# Mutating a minibinder against a cyanovirin-N domain

The site posed a mixed chemical problem. Exposed tyrosine and tryptophan rings offered surfaces for nonpolar packing, but they lay among arginines and polar amides, which are costly to bury without a partner. The target was a cyanovirin-N domain-containing protein from Aspergillaceae, possibly a single domain of it, and the binder had 91 residues. All structures and binding outcomes here were computational predictions, and none was measured.

Target sequence: MPFEPFHHSCQDITIDQSGTLHCRAMKHDGCLQDASLDLTRYIGNTNGYLVWKGRHFSRSAERLRFDQEDPYNRAVLSATLTTEGGDKRDSEINLAENIGNNNGQLYFRGWNR

Starting binder: DEALLEFYGSVIMNKYIDYDDAGLIDNIDEKDLEETVKDFDPEGARQQAELLLEWINNGDYSDKESVASTEEQRKDLRIFFKEMIKVLEAQ

In the starting model, the binder's first helix ran past target Met1, Tyr107, Arg109, Trp111 and Tyr42. Its third helix and the following loop met target Trp111, Asn112 and the loop from Lys53 to His56. A script chose the mutations, each time applying them to the running best, initially the starting binder.

## 1. F7L + V67A

With F7L + V67A, the variant ranked far worse than the start. Binder Phe7 had packed against target Asn102, Gln105 and Tyr107, and binder Val67 against target Trp111. No reliable complex was predicted afterward. Both side chains shrank, so lost packing at either site was a plausible cause.

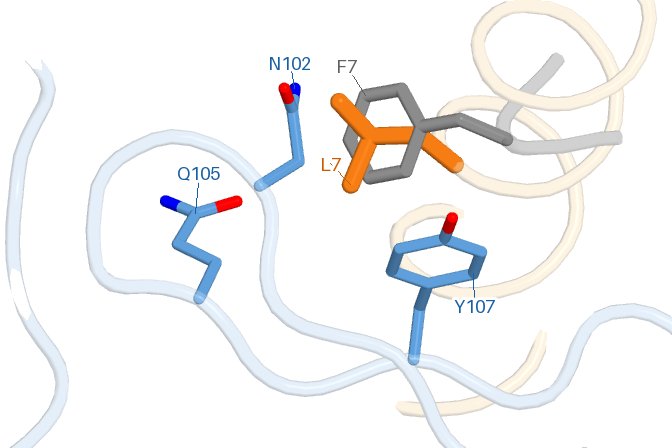
F7L beside target Asn102, Gln105 and Tyr107, with the old side chain gray, the new one orange and target residues blue. Here and below, any dashes link polar atoms that lie close in one sampled model; the text follows the consensus of the predictions, so the two can differ.

## 2. D1G + F7T

D1G + F7T was predicted to be strongly deleterious, and the binder's placement became uncertain. Its Asp1 had rested on target Met1 and hydrogen-bonded to that residue's backbone. Glycine removed this side chain, while threonine replaced the broad ring at position 7 with a small polar group. Both variants lacking that ring had failed, though each carried another mutation.

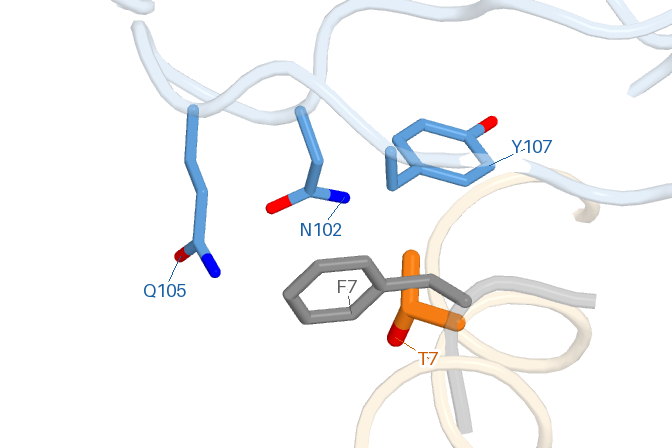
F7T, overlaid on the earlier pose, with target Asn102, Gln105 and Tyr107.

## 3. F7Y + N14D + I79K

The combination F7Y + N14D + I79K ranked better and became the running best. Binder Tyr7 retained packing on target Asn102 and Tyr107, but not Gln105. Binder Asp14 preserved the asparagine's hydrogen bond to target Tyr42 and brought negative charge near target Arg41, a plausible benefit. Position 79 had no persistent target contact before or after. No mutation could be credited alone.

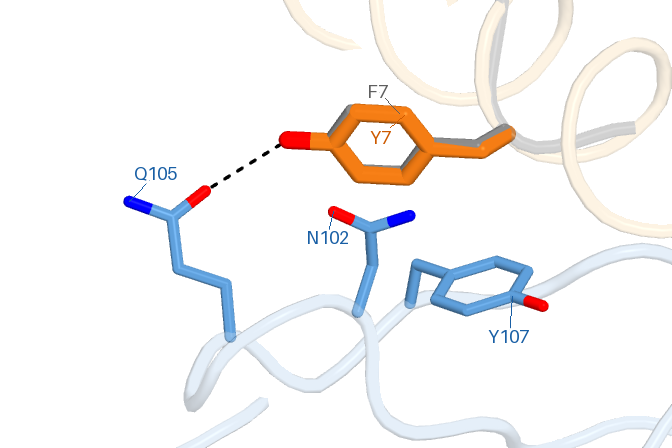
F7Y next to target Asn102, Gln105 and Tyr107.

## 4. K64M + E65F + S66A

After K64M + E65F + S66A, predicted binding was much weaker. The backbone of binder Glu65 had hydrogen-bonded to target Arg55, whereas Phe65 packed on target Trp111. Binder Met64 and Ala66 only grazed the target, and binder Asp20 lost its backbone hydrogen bond to Arg55. The greasier loop seemed to have traded polar attachment for packing that did not compensate.

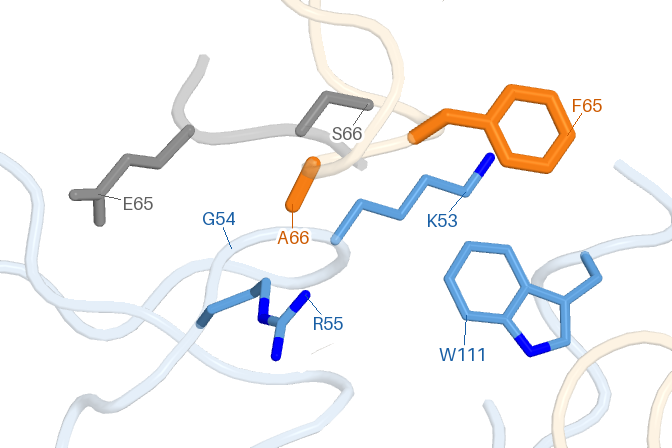
E65F and S66A with target Lys53, Gly54, Arg55 and Trp111, the old binder superposed on the new pose.

## 5. M13F + D63N

M13F + D63N was expected to reduce affinity sharply. Binder Phe13 packed on target Trp111 as methionine had, and binder Asn63 gained a hydrogen bond to the target's Lys53 backbone. However, binder Tyr19, Leu51 and Trp55 lost packing on target Tyr42, Asn112 and Lys53, respectively. A rigid ring replacing flexible methionine may have displaced these neighbors.

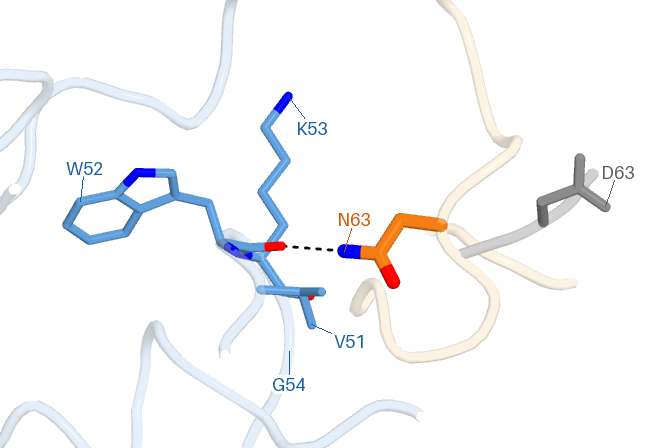
D63N near target Val51, Trp52, Lys53 and Gly54, with the old binder aligned to the new pose.

## 6. A3P + T36V

A3P + T36V was superior by the score, and both mutations were carried forward. Binder Ala3 had formed a backbone hydrogen bond with target Met1. Proline, which has no amide hydrogen but often suits the start of a helix, packed on Met1 instead. Position 36 stayed clear of the target. Some third-helix packing disappeared, so the contacts explained the gain only partly.

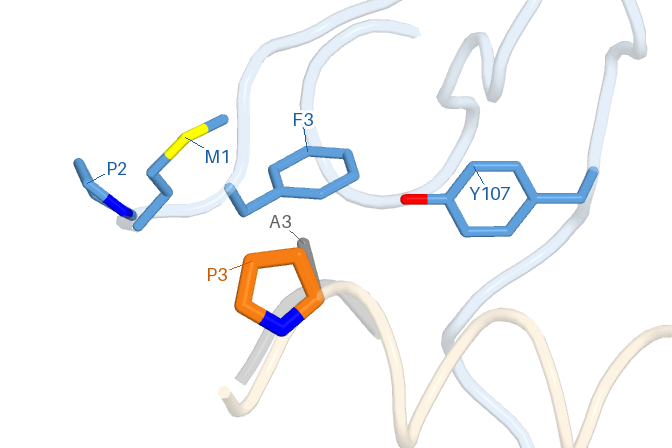
A3P alongside target Met1, Pro2, Phe3 and Tyr107.

## 7. D14F + S66Q

The D14F + S66Q variant ranked far worse, with no dependable binding geometry. In the running best, binder Asp14 formed a salt bridge with target Arg41 and a hydrogen bond with Tyr42, and a phenylalanine side chain could make neither. Binder Ser66 had fitted against target Gly54 and Arg55 and hydrogen-bonded to the Lys53 backbone, where glutamine may have been too long.

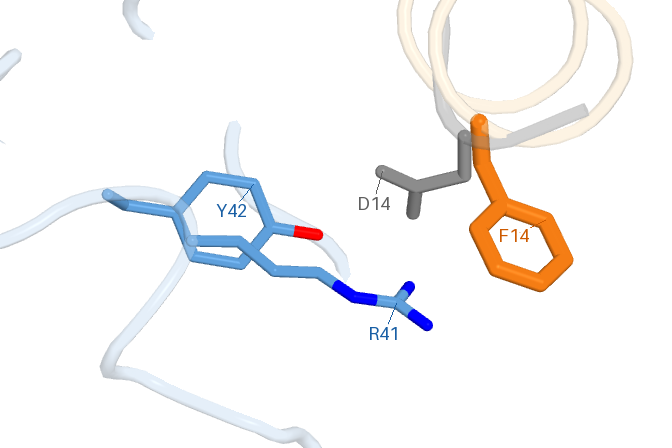
D14F with target Arg41 and Tyr42, the variant placed on the earlier pose.

## 8. Y7F + L51D

Y7F + L51D proved markedly inferior by the score. Binder Phe7 regained packing on target Gln105. Binder Leu51 had only brushed target Asn112, and aspartate made no lasting contact, while binder Leu52 and Trp55 both lost their packing on Asn112. Aspartate is a poor helix former and may have unsettled the third helix.

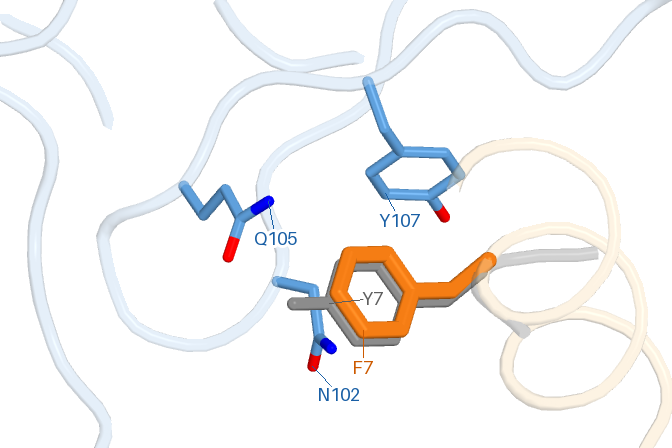
Y7F facing target Asn102, Gln105 and Tyr107.

## 9. M13L + D14L

For M13L + D14L, predicted binding was far weaker, and no trustworthy pose emerged. Branched leucine replaced the binder methionine lying on target Trp111, and another leucine removed the carboxylate serving target Arg41 and Tyr42. Together with D14F, this suggested that position 14 needed a polar partner for those residues, although neither variant isolated it.

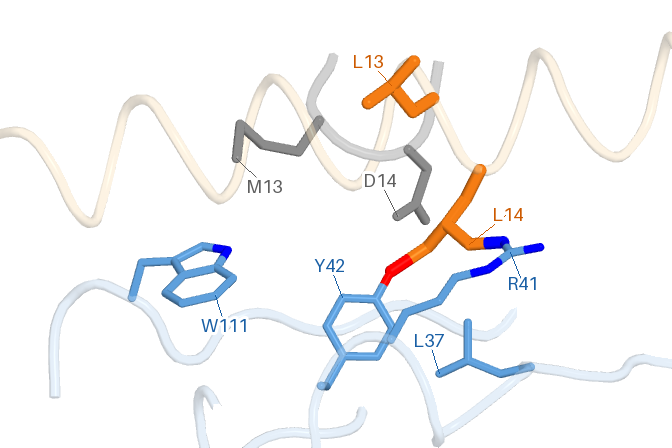
D14L and M13L among target Leu37, Arg41, Tyr42 and Trp111.

## 10. D1N + Y19P + A22I

D1N + Y19P + A22I was predicted to be highly deleterious. Binder Tyr19 had packed on target Arg41 and Trp111 and made a backbone hydrogen bond to Arg55, whereas proline merely skimmed Arg41. Binder Asn1 loosened its contact with target Met1, and position 22 remained marginal. Losing the ring and distorting the helix with proline offered the likeliest explanation.

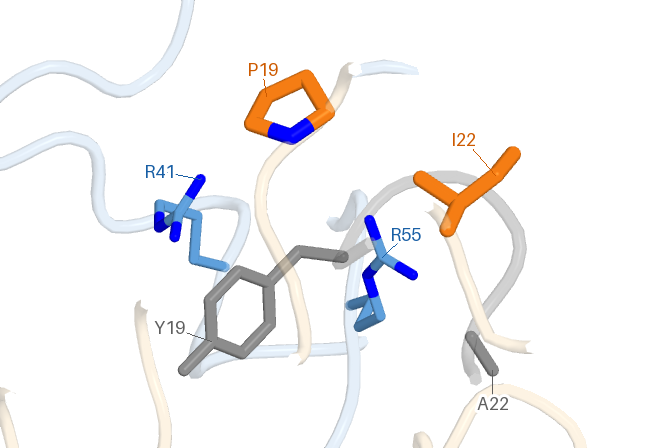
Y19P and A22I by target Arg41 and Arg55, with the old binder fitted onto the new pose.

## 11. S10V + E65D

With S10V + E65D, the design ranked much worse. Binder Val10 packed on target Tyr107 as serine had, and position 65 exchanged a faint contact with target Arg55 for one with Lys53. Binder Asp1 and Leu52 lost packing on target Met1 and Asn112. Valine's added bulk and missing hydroxyl may have mattered, but the contacts gave no clear cause.

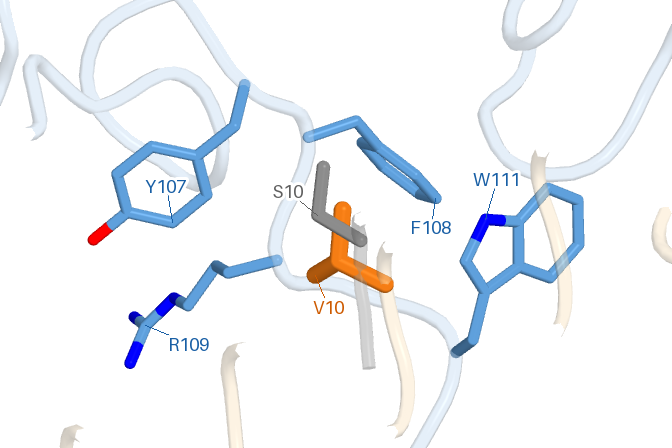
S10V amid target Tyr107, Phe108, Arg109 and Trp111.

## 12. E6Q + W55Q

E6Q + W55Q was expected to reduce affinity greatly. Binder Gln6 still lay against target Arg109 but, being neutral, lost the glutamate's salt bridges to Arg109 and Arg113. Binder Gln55 kept packing on target Asn112 but lost the tryptophan's packing and hydrogen bond with Trp111. New hydrogen bonds from binder Leu5 and Gln48 to Asn112 apparently could not offset these losses.

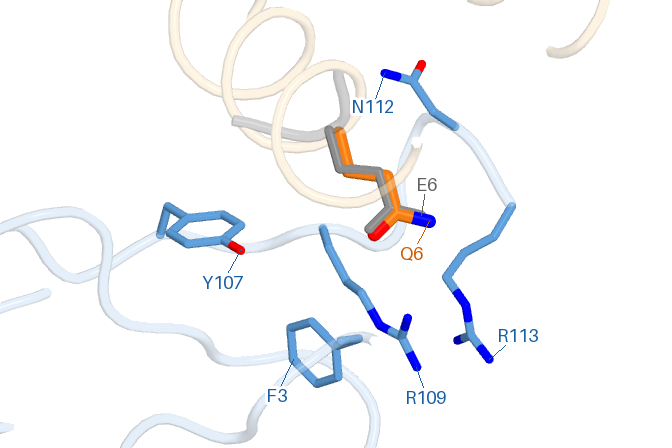
E6Q with target Phe3, Tyr107, Arg109, Asn112 and Arg113.

## 13. Y7F + Q73G

Y7F + Q73G was predicted to be beneficial and became the running best. Binder Phe7 again added target Gln105 to its packing on Asn102 and Tyr107, while position 73 had no stable target contact in either form. Because variant 8 made the same reversion in the same parent, L51D was the probable culprit there. The share of Q73G in this gain remained unresolved.

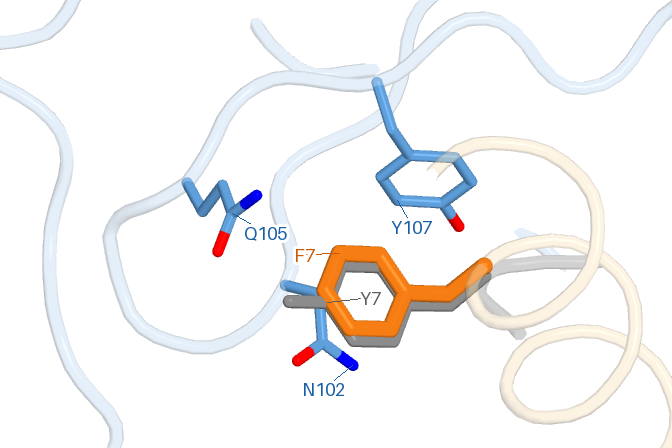
Y7F set against target Asn102, Gln105 and Tyr107.

## 14. M13Y + W55F

The pair M13Y + W55F was far inferior by the score, leaving the complex poorly defined. Binder Met13 and Trp55 had both packed on target Trp111. Tyrosine added rigid bulk at position 13, while phenylalanine lacked the indole NH able to hydrogen-bond to the target backbone. Aromatic character alone seemed insufficient at this site.

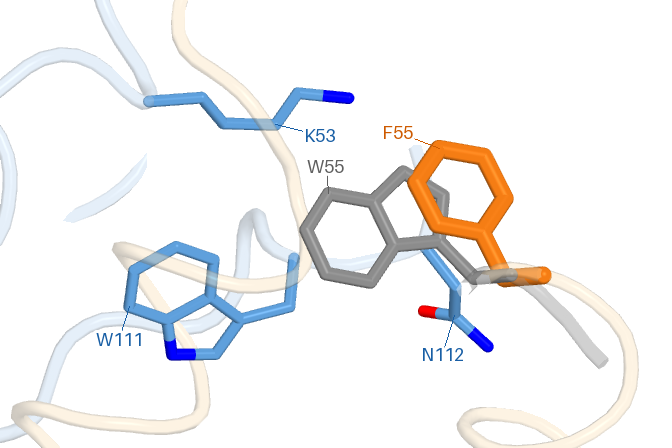
W55F, superposed on the earlier pose, with target Lys53, Trp111 and Asn112.

## 15. L52E + E65Y

L52E + E65Y ranked far worse and yielded no credible docked structure. Binder Leu52 had packed on target Asn112, so glutamate put charge where a nonpolar side chain had fitted. Binder Glu65 had lightly touched target Gly54, Arg55 and His56, and tyrosine removed negative charge near that basic loop. Either change could have been responsible.

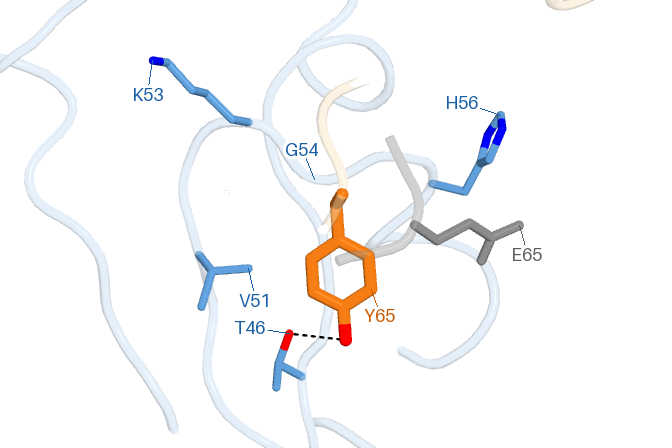
E65Y near target Thr46, Val51, Lys53, Gly54 and His56.

## 16. D1E + I17V

Following D1E + I17V, predicted binding was substantially weaker. Binder position 1 remained at the fringe of target Met1, and binder Val17 packed on target Arg41 as isoleucine had. Binder Asp14 even gained packing on Arg41. The contacts did not explain so large a drop from such conservative mutations.

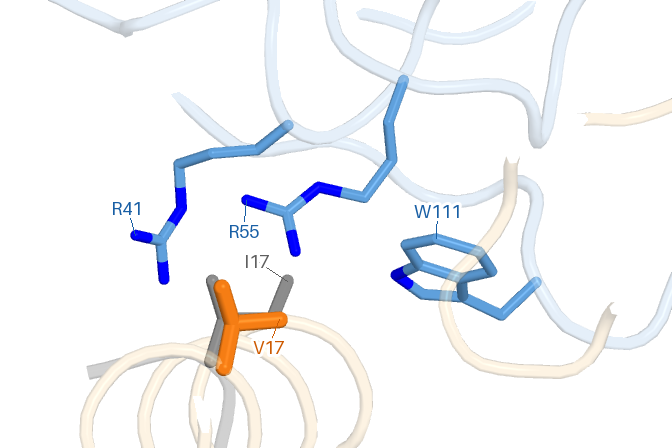
I17V with target Arg41, Arg55 and Trp111.

## The final design and the target's preferences

Variant 13 was the overall best. It ranked far better than the start and had a confidently predicted interface. It carried A3P + N14D + T36V + Q73G + I79K, with position 7 back at phenylalanine.

Final binder: DEPLLEFYGSVIMDKYIDYDDAGLIDNIDEKDLEEVVKDFDPEGARQQAELLLEWINNGDYSDKESVASTEEGRKDLRKFFKEMIKVLEAQ

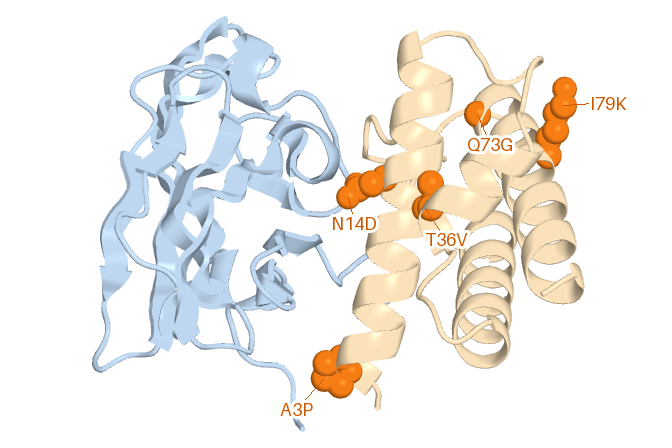
The whole final complex, with the target pale blue, the binder pale orange and side chains that differ from the start as orange spheres.

The predictions favored acidic side chains opposite the target's arginines: binder Glu6 at Arg109, Asp14 and Asp18 at Arg41, and Asp21 at Arg55. Asp14 also hydrogen-bonded to target Tyr42. Along the same helix, they favored Pro3 against target Met1 and Pro2, an aromatic ring at position 7 over target Asn102, Gln105 and Tyr107, and a small Ser10 hydrogen-bonding to the target's Phe108 backbone. Binder Ile17 supplied nonpolar packing on target Arg41.

Around target Trp111 and Asn112, the models favored closely fitted hydrophobic residues: flexible Met13, aliphatic Leu52 and Val67, and the hydrogen-bonding indole of Trp55 on the binder.

The predictions argued against removing the binder's ring at 7 or charge at 6, placing hydrophobes at 14 or proline at 19, adding acids at 51 or 52, and putting aromatics at 13 or 65. Since every variant combined mutations, these position-by-position preferences remained inferences.